Client: Which part of the target does this nanobody cover?

Consultant: The target is an acylphosphatase from Lactobacillales, and the nanobody covers a helix and the exposed edge of a neighbouring strand. Every structure and outcome here comes from computation, with no assay behind it.

Client: Here is the target sequence: MRKKLVFHGKLSEGGVKYVAQRYAMQFHLTGVSSRGPEGTVVAEVQGNEDAIDQFKKKMAAGNQFFSVDKIDEETIPEIDEKMFRIG

And here is the starting nanobody: QVQLVESGGGSVQAGGSLRLSCAASGSIYRIPQMGWYRQAPGKQRELVAAINDDGGTNYADFVKGRFTISRDNAKNTVYLQMNSLKPEDTAVYYCKAFVIESKTSYRLTAYWGQGTQVTVSS

Here is the predicted structure of the unmutated complex.
Amino acid sequence: MRKKLVFHGKLSEGGVKYVAQRYAMQFHLTGVSSRGPEGTVVAEVQGNEDAIDQFKKKMAAGNQFFSVDKIDEETIPEIDEKMFRIG
Amino acid sequence: QVQLVESGGGSVQAGGSLRLSCAASGSIYRIPQMGWYRQAPGKQRELVAAINDDGGTNYADFVKGRFTISRDNAKNTVYLQMNSLKPEDTAVYYCKAFVIESKTSYRLTAYWGQGTQVTVSS
Repeated sequence: MRKKLVFHGKLSEGGVKYVAQRYAMQFHLTGVSSRGPEGTVVAEVQGNEDAIDQFKKKMAAGNQFFSVDKIDEETIPEIDEKMFRIG
Repeated sequence: QVQLVESGGGSVQAGGSLRLSCAASGSIYRIPQMGWYRQAPGKQRELVAAINDDGGTNYADFVKGRFTISRDNAKNTVYLQMNSLKPEDTAVYYCKAFVIESKTSYRLTAYWGQGTQVTVSS
């Protein structure tokens, strides 16, 4: 399964794209994280549905450097890839 | 529309305990995550603990086993049991809930409580 997640919040600091990569690797997900419009962060994540759910919830919690106020999600087609990269 | 109501804050001596509660109400289909965040004077708001609807928990490193988060899904309520309190735990504690408001929604929206003061005297 592959999902496009759009994170909204205070995301300009805290290396949020790299935090997403670290969590994706923890949950054995492939994909990409990149900056989106209006200060958002966009993550495409691919793998087991329960792993994607855990990734989403870990990001939702935030940390001392960033916070998440809203998450939009959309199921998108899977692709052939082996890693989670920074876009 | 969702509202979060916090209770249980107050003043306590170092080494003491407090239990915070936060109940969510309104247009709620599911609450995937609830949590507690804190903000001390001159500092940014930071995660204390979060709990997912499957019972999975996430604690900040400074908690070190002193606090326990739990939830009652039937009451849409989250709790924070705070033991072995230290003066550095003094802060405003905020409840946060990520809510899915309808069965057809694919959006998680964060709602915050008003905050409750916790003061720990040495």

Numbering sequentially along each chain, with no antibody scheme, where do they meet?

Consultant: The binder's CDR3 runs along the target strand, with Y106, L108 and A110 pairing backbone to backbone with E73, I71 and D69. Its F98 rests on target A60, V68 and D69. On the helix, binder Q33 meets K57 and A61, and binder D53 forms a salt bridge with K57. Each round mutates the parent, the best binder so far.

Client: The first round has P to D at position 32, F to R at 98 and Y to T at 106. Would that bind better or worse than the parent?

Consultant: Far worse, by prediction, and no reliable pose emerges. In the parent, P32 only grazes target K57, while F98 covers a largely nonpolar patch. A charge may suit that patch poorly, though the three mutations cannot be separated.

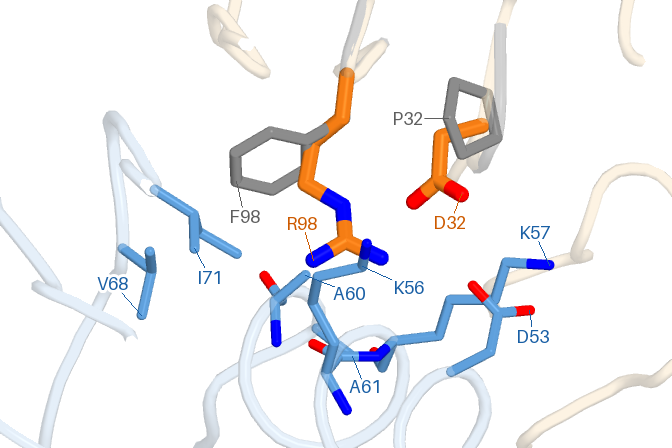
F to R at 98 and P to D at 32, overlaid on the parent's pose near target K57, A60 and V68, with old side chains gray, new ones orange and target residues blue. Only one of the repeated predictions is pictured each time, with dashes for its possible hydrogen bonds; a bond that most other predictions lack is treated as absent in the text.

Client: Do D to L at position 53, F to L at 98 and Y to P at 106 bring stronger binding?

Consultant: No, predicted binding weakens, and the binder docks differently. Position 53 gives up its salt bridge to target K57 and only brushes Y18. L98 now lies against target I86, and P106 meets G14 and F65. With the whole pose changed, this says little about any one side chain.

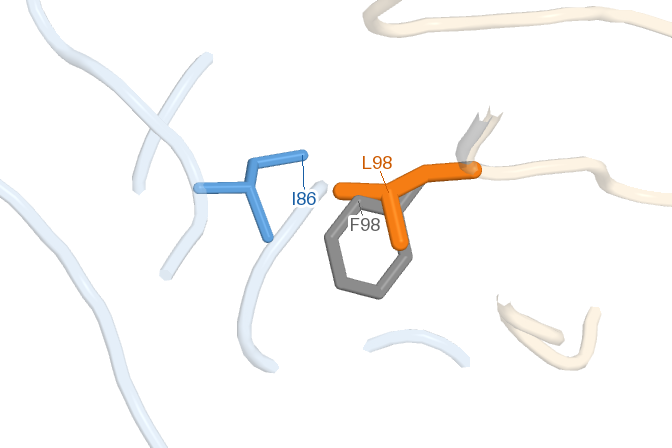
F to L at 98 beside target I86, with the parent overlaid on the new pose.

Client: Does binding rise after D to T at position 53 and A to Y at 110?

Consultant: No, it is predicted to fall sharply. The pose changes, and neither new residue keeps a consistent hold on the target. Threonine lacks the charge that pairs with target K57, and tyrosine may be too bulky where A110 sits against target D69.

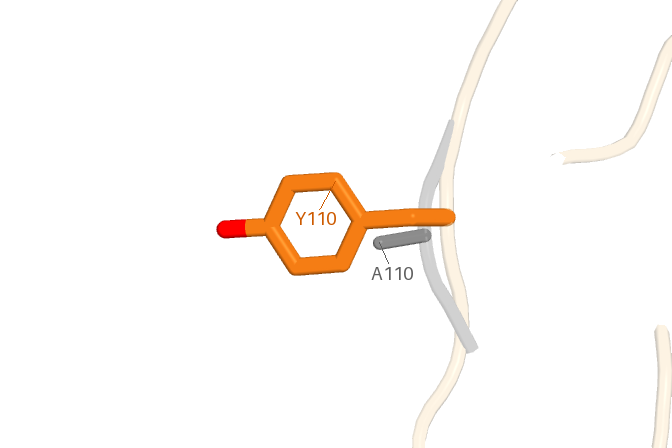
A to Y at 110, with the parent overlaid on the new pose and no target residue near enough to draw.

Client: How do you rate D to E at position 54 with F to S at 98?

Consultant: Most likely very harmful: the prediction finds no dependable pose. The parent's D54 hydrogen-bonds to target Q54, and glutamate keeps the charge but lengthens the reach. Serine removes the ring covering target A60 and V68, plausibly the greater disturbance.

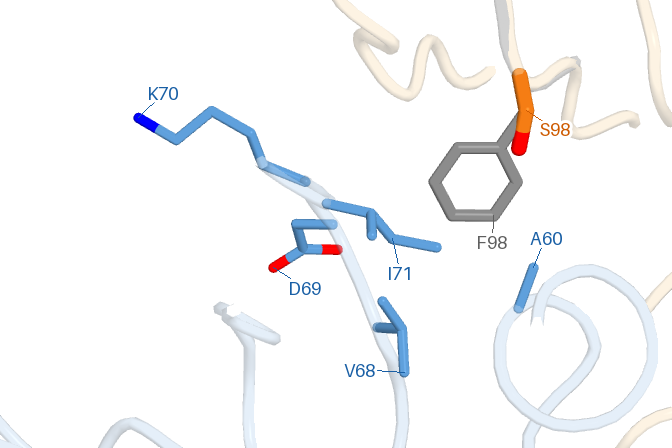
F to S at 98, overlaid on the parent's pose near target A60, V68 and D69.

Client: What is the outcome of P to S at position 32, K to L at 96 and L to F at 108?

Consultant: Severely impaired binding is predicted, with no trustworthy placement. The parent's K96 donates a hydrogen bond to the backbone of target V68, which a leucine side chain cannot do. L108 lies against target I71, but without a pose there is no telling how phenylalanine fits there.

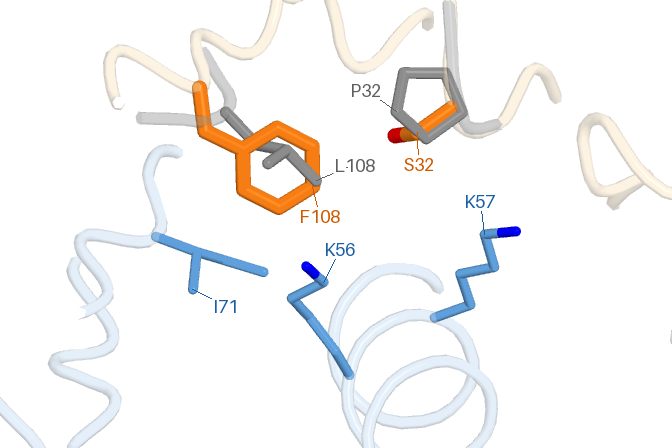
L to F at 108 and P to S at 32, overlaid on the parent's pose near target K56, K57 and I71.

Client: Will Y to N at position 106 and R to T at 107 let the binder engage more strongly?

Consultant: Yes, much more strongly in the model, so this becomes the parent. R107 has a salt bridge to target D72 but also holds a positive charge beside target K70. T107 still lies against K70 and hydrogen-bonds to D72, so relief of repulsion is a plausible explanation. N106 keeps the backbone pairing with target E73 and adds packing there, while binder L108 gains contact with K56. The two mutations share the credit.

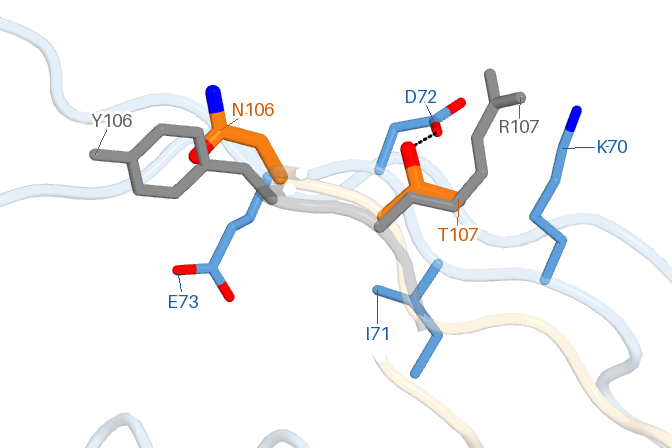
R to T at 107 and Y to N at 106, beside target K70, I71, D72 and E73.

Client: Would F to Q at position 98 with N to T at 106 bind better or worse?

Consultant: Far worse than the parent, as computed. Q98 still touches target A60 and hydrogen-bonds to the V68 backbone, but no longer packs against V68 or D69. T106 stays on target E73 without the backbone-to-backbone pairing, and binder L108 loses K56. The new polar bonds apparently fail to replace what is lost.

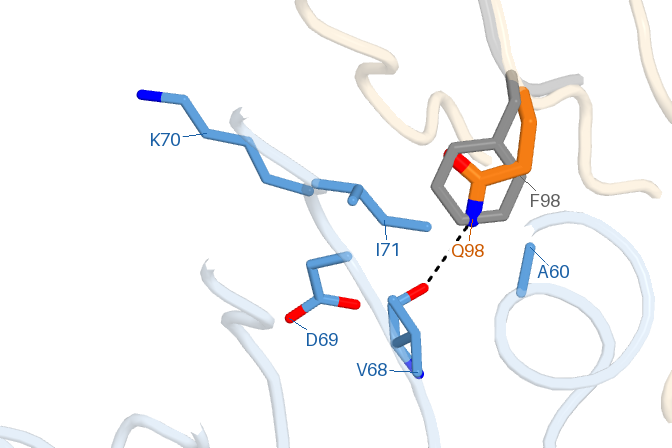
F to Q at 98, beside target A60, V68 and D69.

Client: Do Q to V at position 33, N to T at 52 and L to M at 108 strengthen binding?

Consultant: Yes, stronger binding is predicted, and all three carry forward. V33 trades glutamine's hydrogen bonds to the target backbone for nonpolar contact with K57 and A61. T52 stays against K57, and M108 keeps I71 but lets go of K56. Elsewhere, binder R30 gains a salt bridge to the target's D53, binder D54 gains one to K57, and P32 settles onto K57. A closer fit to the helix may explain the gain.

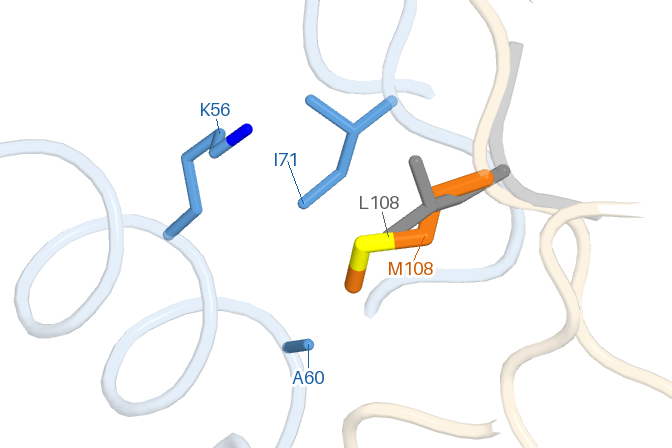
L to M at 108, beside target K56, A60 and I71.

Client: Does binding rise with D to Y at position 53, F to I at 98 and M to K at 108?

Consultant: No, it falls steeply in the prediction, and the pose is uncertain. Tyrosine removes a charge partner for target K57, isoleucine reshapes the contact over A60 and V68, and lysine puts a charge by nonpolar I71. Any of these could contribute.

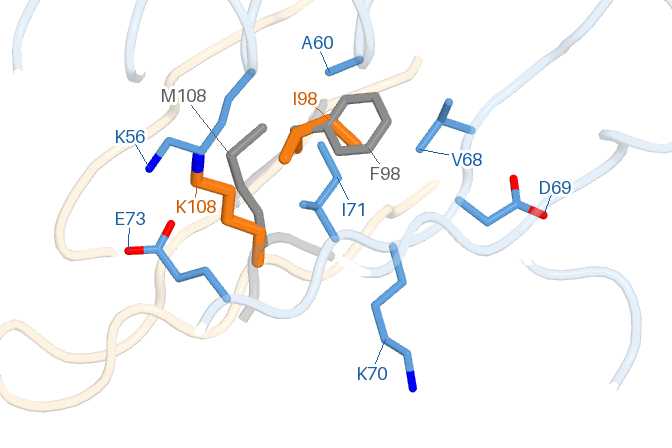
F to I at 98 and M to K at 108, overlaid on the parent's pose near target A60, V68 and I71.

Client: How would you rate N to R at position 106 with A to S at 110?

Consultant: Most likely neutral by prediction, so the parent stays. R106 loses the packing on target E73 but keeps the backbone pairing. S110 keeps its pairing with target D69 and adds a hydrogen bond to that backbone. Both side chains seem tolerable with the strand pairing intact.

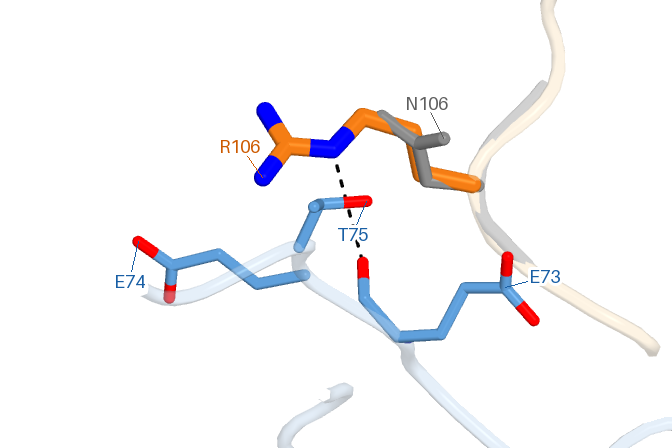
N to R at 106, beside target E73, E74 and T75.

Client: What comes of D to A at position 53 and N to I at 106?

Consultant: Greatly impaired binding, according to the model. A53 has no lasting contact where aspartate bridges to target K57. I106 loses the pairing with E73 and only skims the strand. Binder R30 also loses the target's D53, and V33 loses A61, so both helix and strand appear less firmly held.

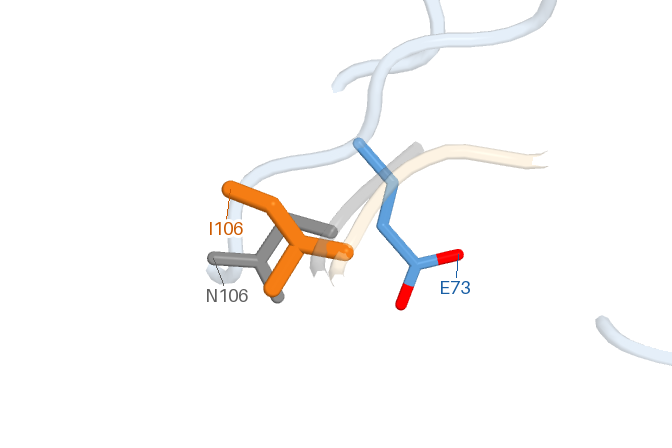
N to I at 106, beside target E73.

Client: Will R to Y at position 30, V to L at 33 and M to Y at 108 give stronger engagement?

Consultant: No, much weaker engagement is expected. Y30 has no steady partner, so the salt bridge to the target's D53 goes. L33 shifts from target K57 toward A60. Y108 keeps I71 and adds K56 and A60, yet binder D54 loses its bridge to K57 and N106 its pairing with E73. Those losses may outweigh the extra packing.

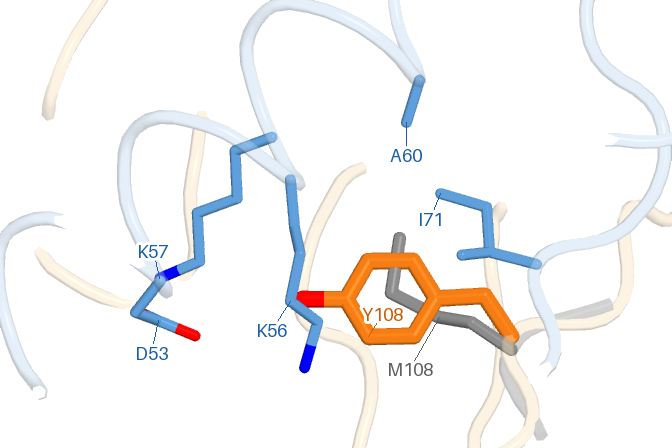
M to Y at 108, beside target K56, A60 and I71.

Client: Would R to L at position 30, D to H at 53 and A to F at 110 bind better or worse?

Consultant: Far worse, the model suggests, with no convincing pose. The first two mutations remove the charges that pair with the target's D53 and K57, and the third puts a ring where alanine sits close to D69. Lost attraction and crowding are both plausible.

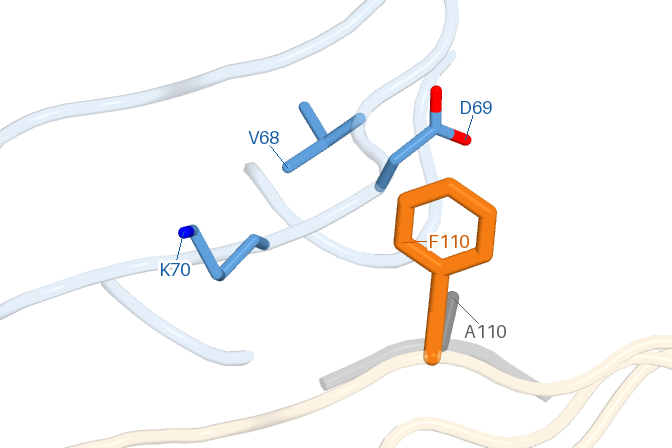
A to F at 110, overlaid on the parent's pose near target V68, D69 and K70.

Client: Do F to L at position 98 and M to W at 108 bring stronger binding?

Consultant: Yes, predicted binding strengthens, making this the parent. W108 keeps the pairing and packing with target I71 and reaches across to K56, K57 and A60, joining strand to helix. L98 touches the target only lightly, and its smaller size may leave room for the tryptophan. Binder V33 gains A60 and K96 gains a salt bridge to D69, though Y37 loses its hydrogen bond to A61. Neither mutation appears alone, so the benefit belongs to the pair.

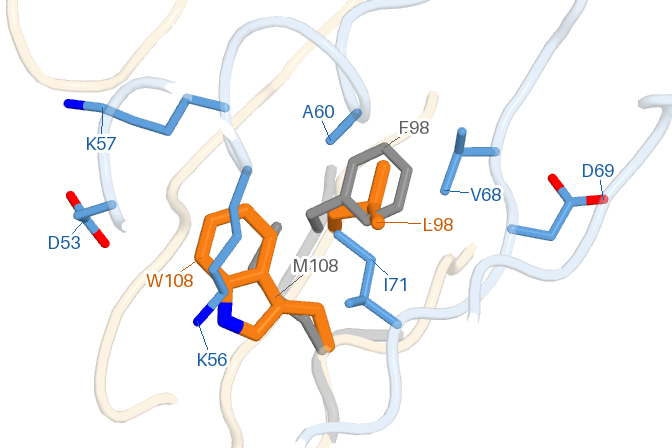
M to W at 108 and F to L at 98, beside target K56, K57, A60, V68 and I71.

Client: Does binding rise after L to R at position 98 and A to V at 110?

Consultant: No, a large fall is predicted, and no pose can be trusted. Arginine again brings a charge toward target A60 and V68, while branched valine may crowd the backbone pairing with D69.

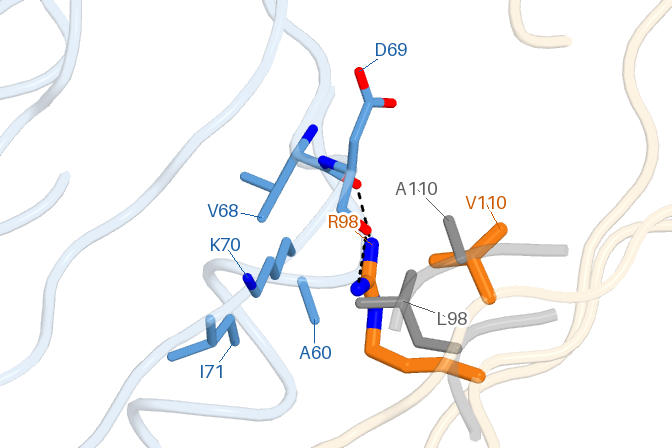
L to R at 98 and A to V at 110, near target A60, V68 and D69.

Client: How do you rate A to R at position 50 with T to I at 52?

Consultant: Most likely very harmful to predicted binding. R50 keeps alanine's contact with target A61 and adds a hydrogen bond to its backbone, and I52 still rests on K57. Binder N58 loses its hydrogen bond to target G62, but the contacts do not fully explain so large a drop.

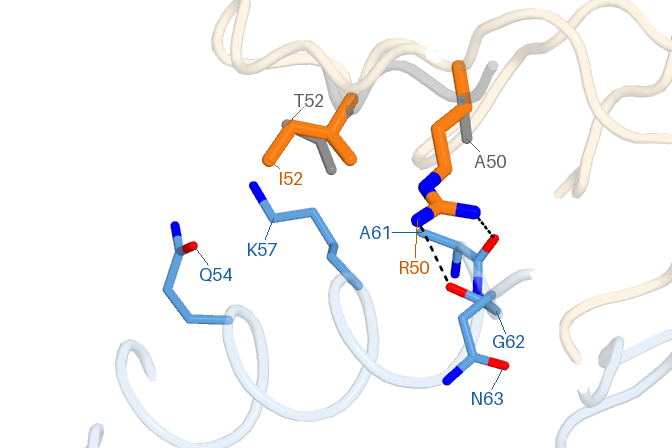
A to R at 50 and T to I at 52, beside target K57, A61 and G62.

Client: And the outcome of P to H at position 32 with D to P at 54?

Consultant: Badly impaired binding, as modelled. Both new residues only graze target K57, and position 54 loses its salt bridge there and its hydrogen bond to Q54. The bridges from binder R30, D53 and K96 also vanish. Binder Y37 and D53 gain hydrogen bonds involving backbone atoms, which apparently do not compensate.

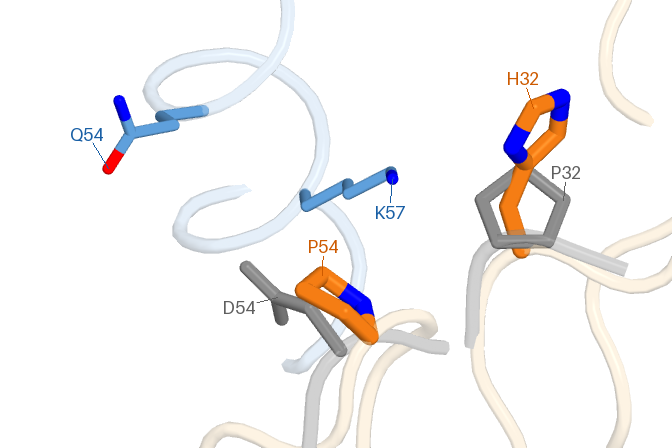
D to P at 54 and P to H at 32, beside target Q54 and K57.

Client: Which design comes out best overall?

Consultant: The one carrying V33, T52, L98, N106, T107 and W108. It has a confidently modelled interface and is predicted to bind far better than the start.

Its sequence is: QVQLVESGGGSVQAGGSLRLSCAASGSIYRIPVMGWYRQAPGKQRELVAAITDDGGTNYADFVKGRFTISRDNAKNTVYLQMNSLKPEDTAVYYCKALVIESKTSNTWTAYWGQGTQVTVSS

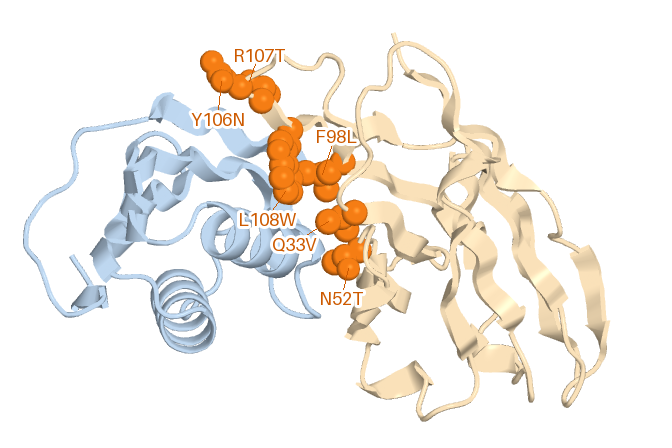
The whole final complex, with the target pale blue, the binder pale orange and side chains that differ from the start as orange spheres.

Client: What does this target want from a binder?

Consultant: Since the mutations come in groups, each preference is an inference. Along the strand, the predictions favor backbone pairing from binder positions 106, 108 and 110 to target E73, I71 and D69. They favor threonine at 107 beside K70 and D72, lysine at 96 for V68 and D69, and alanine or serine at 110. Between strand and helix, they favor tryptophan at 108 together with leucine at 98.

On the helix, they favor aspartates at binder 53 and 54 around target K57, arginine at 30 facing the target's D53, and compact residues at 32, 33, 50 and 52. They argue against removing those charges, placing polar or charged side chains at 98, or adding bulk at 110.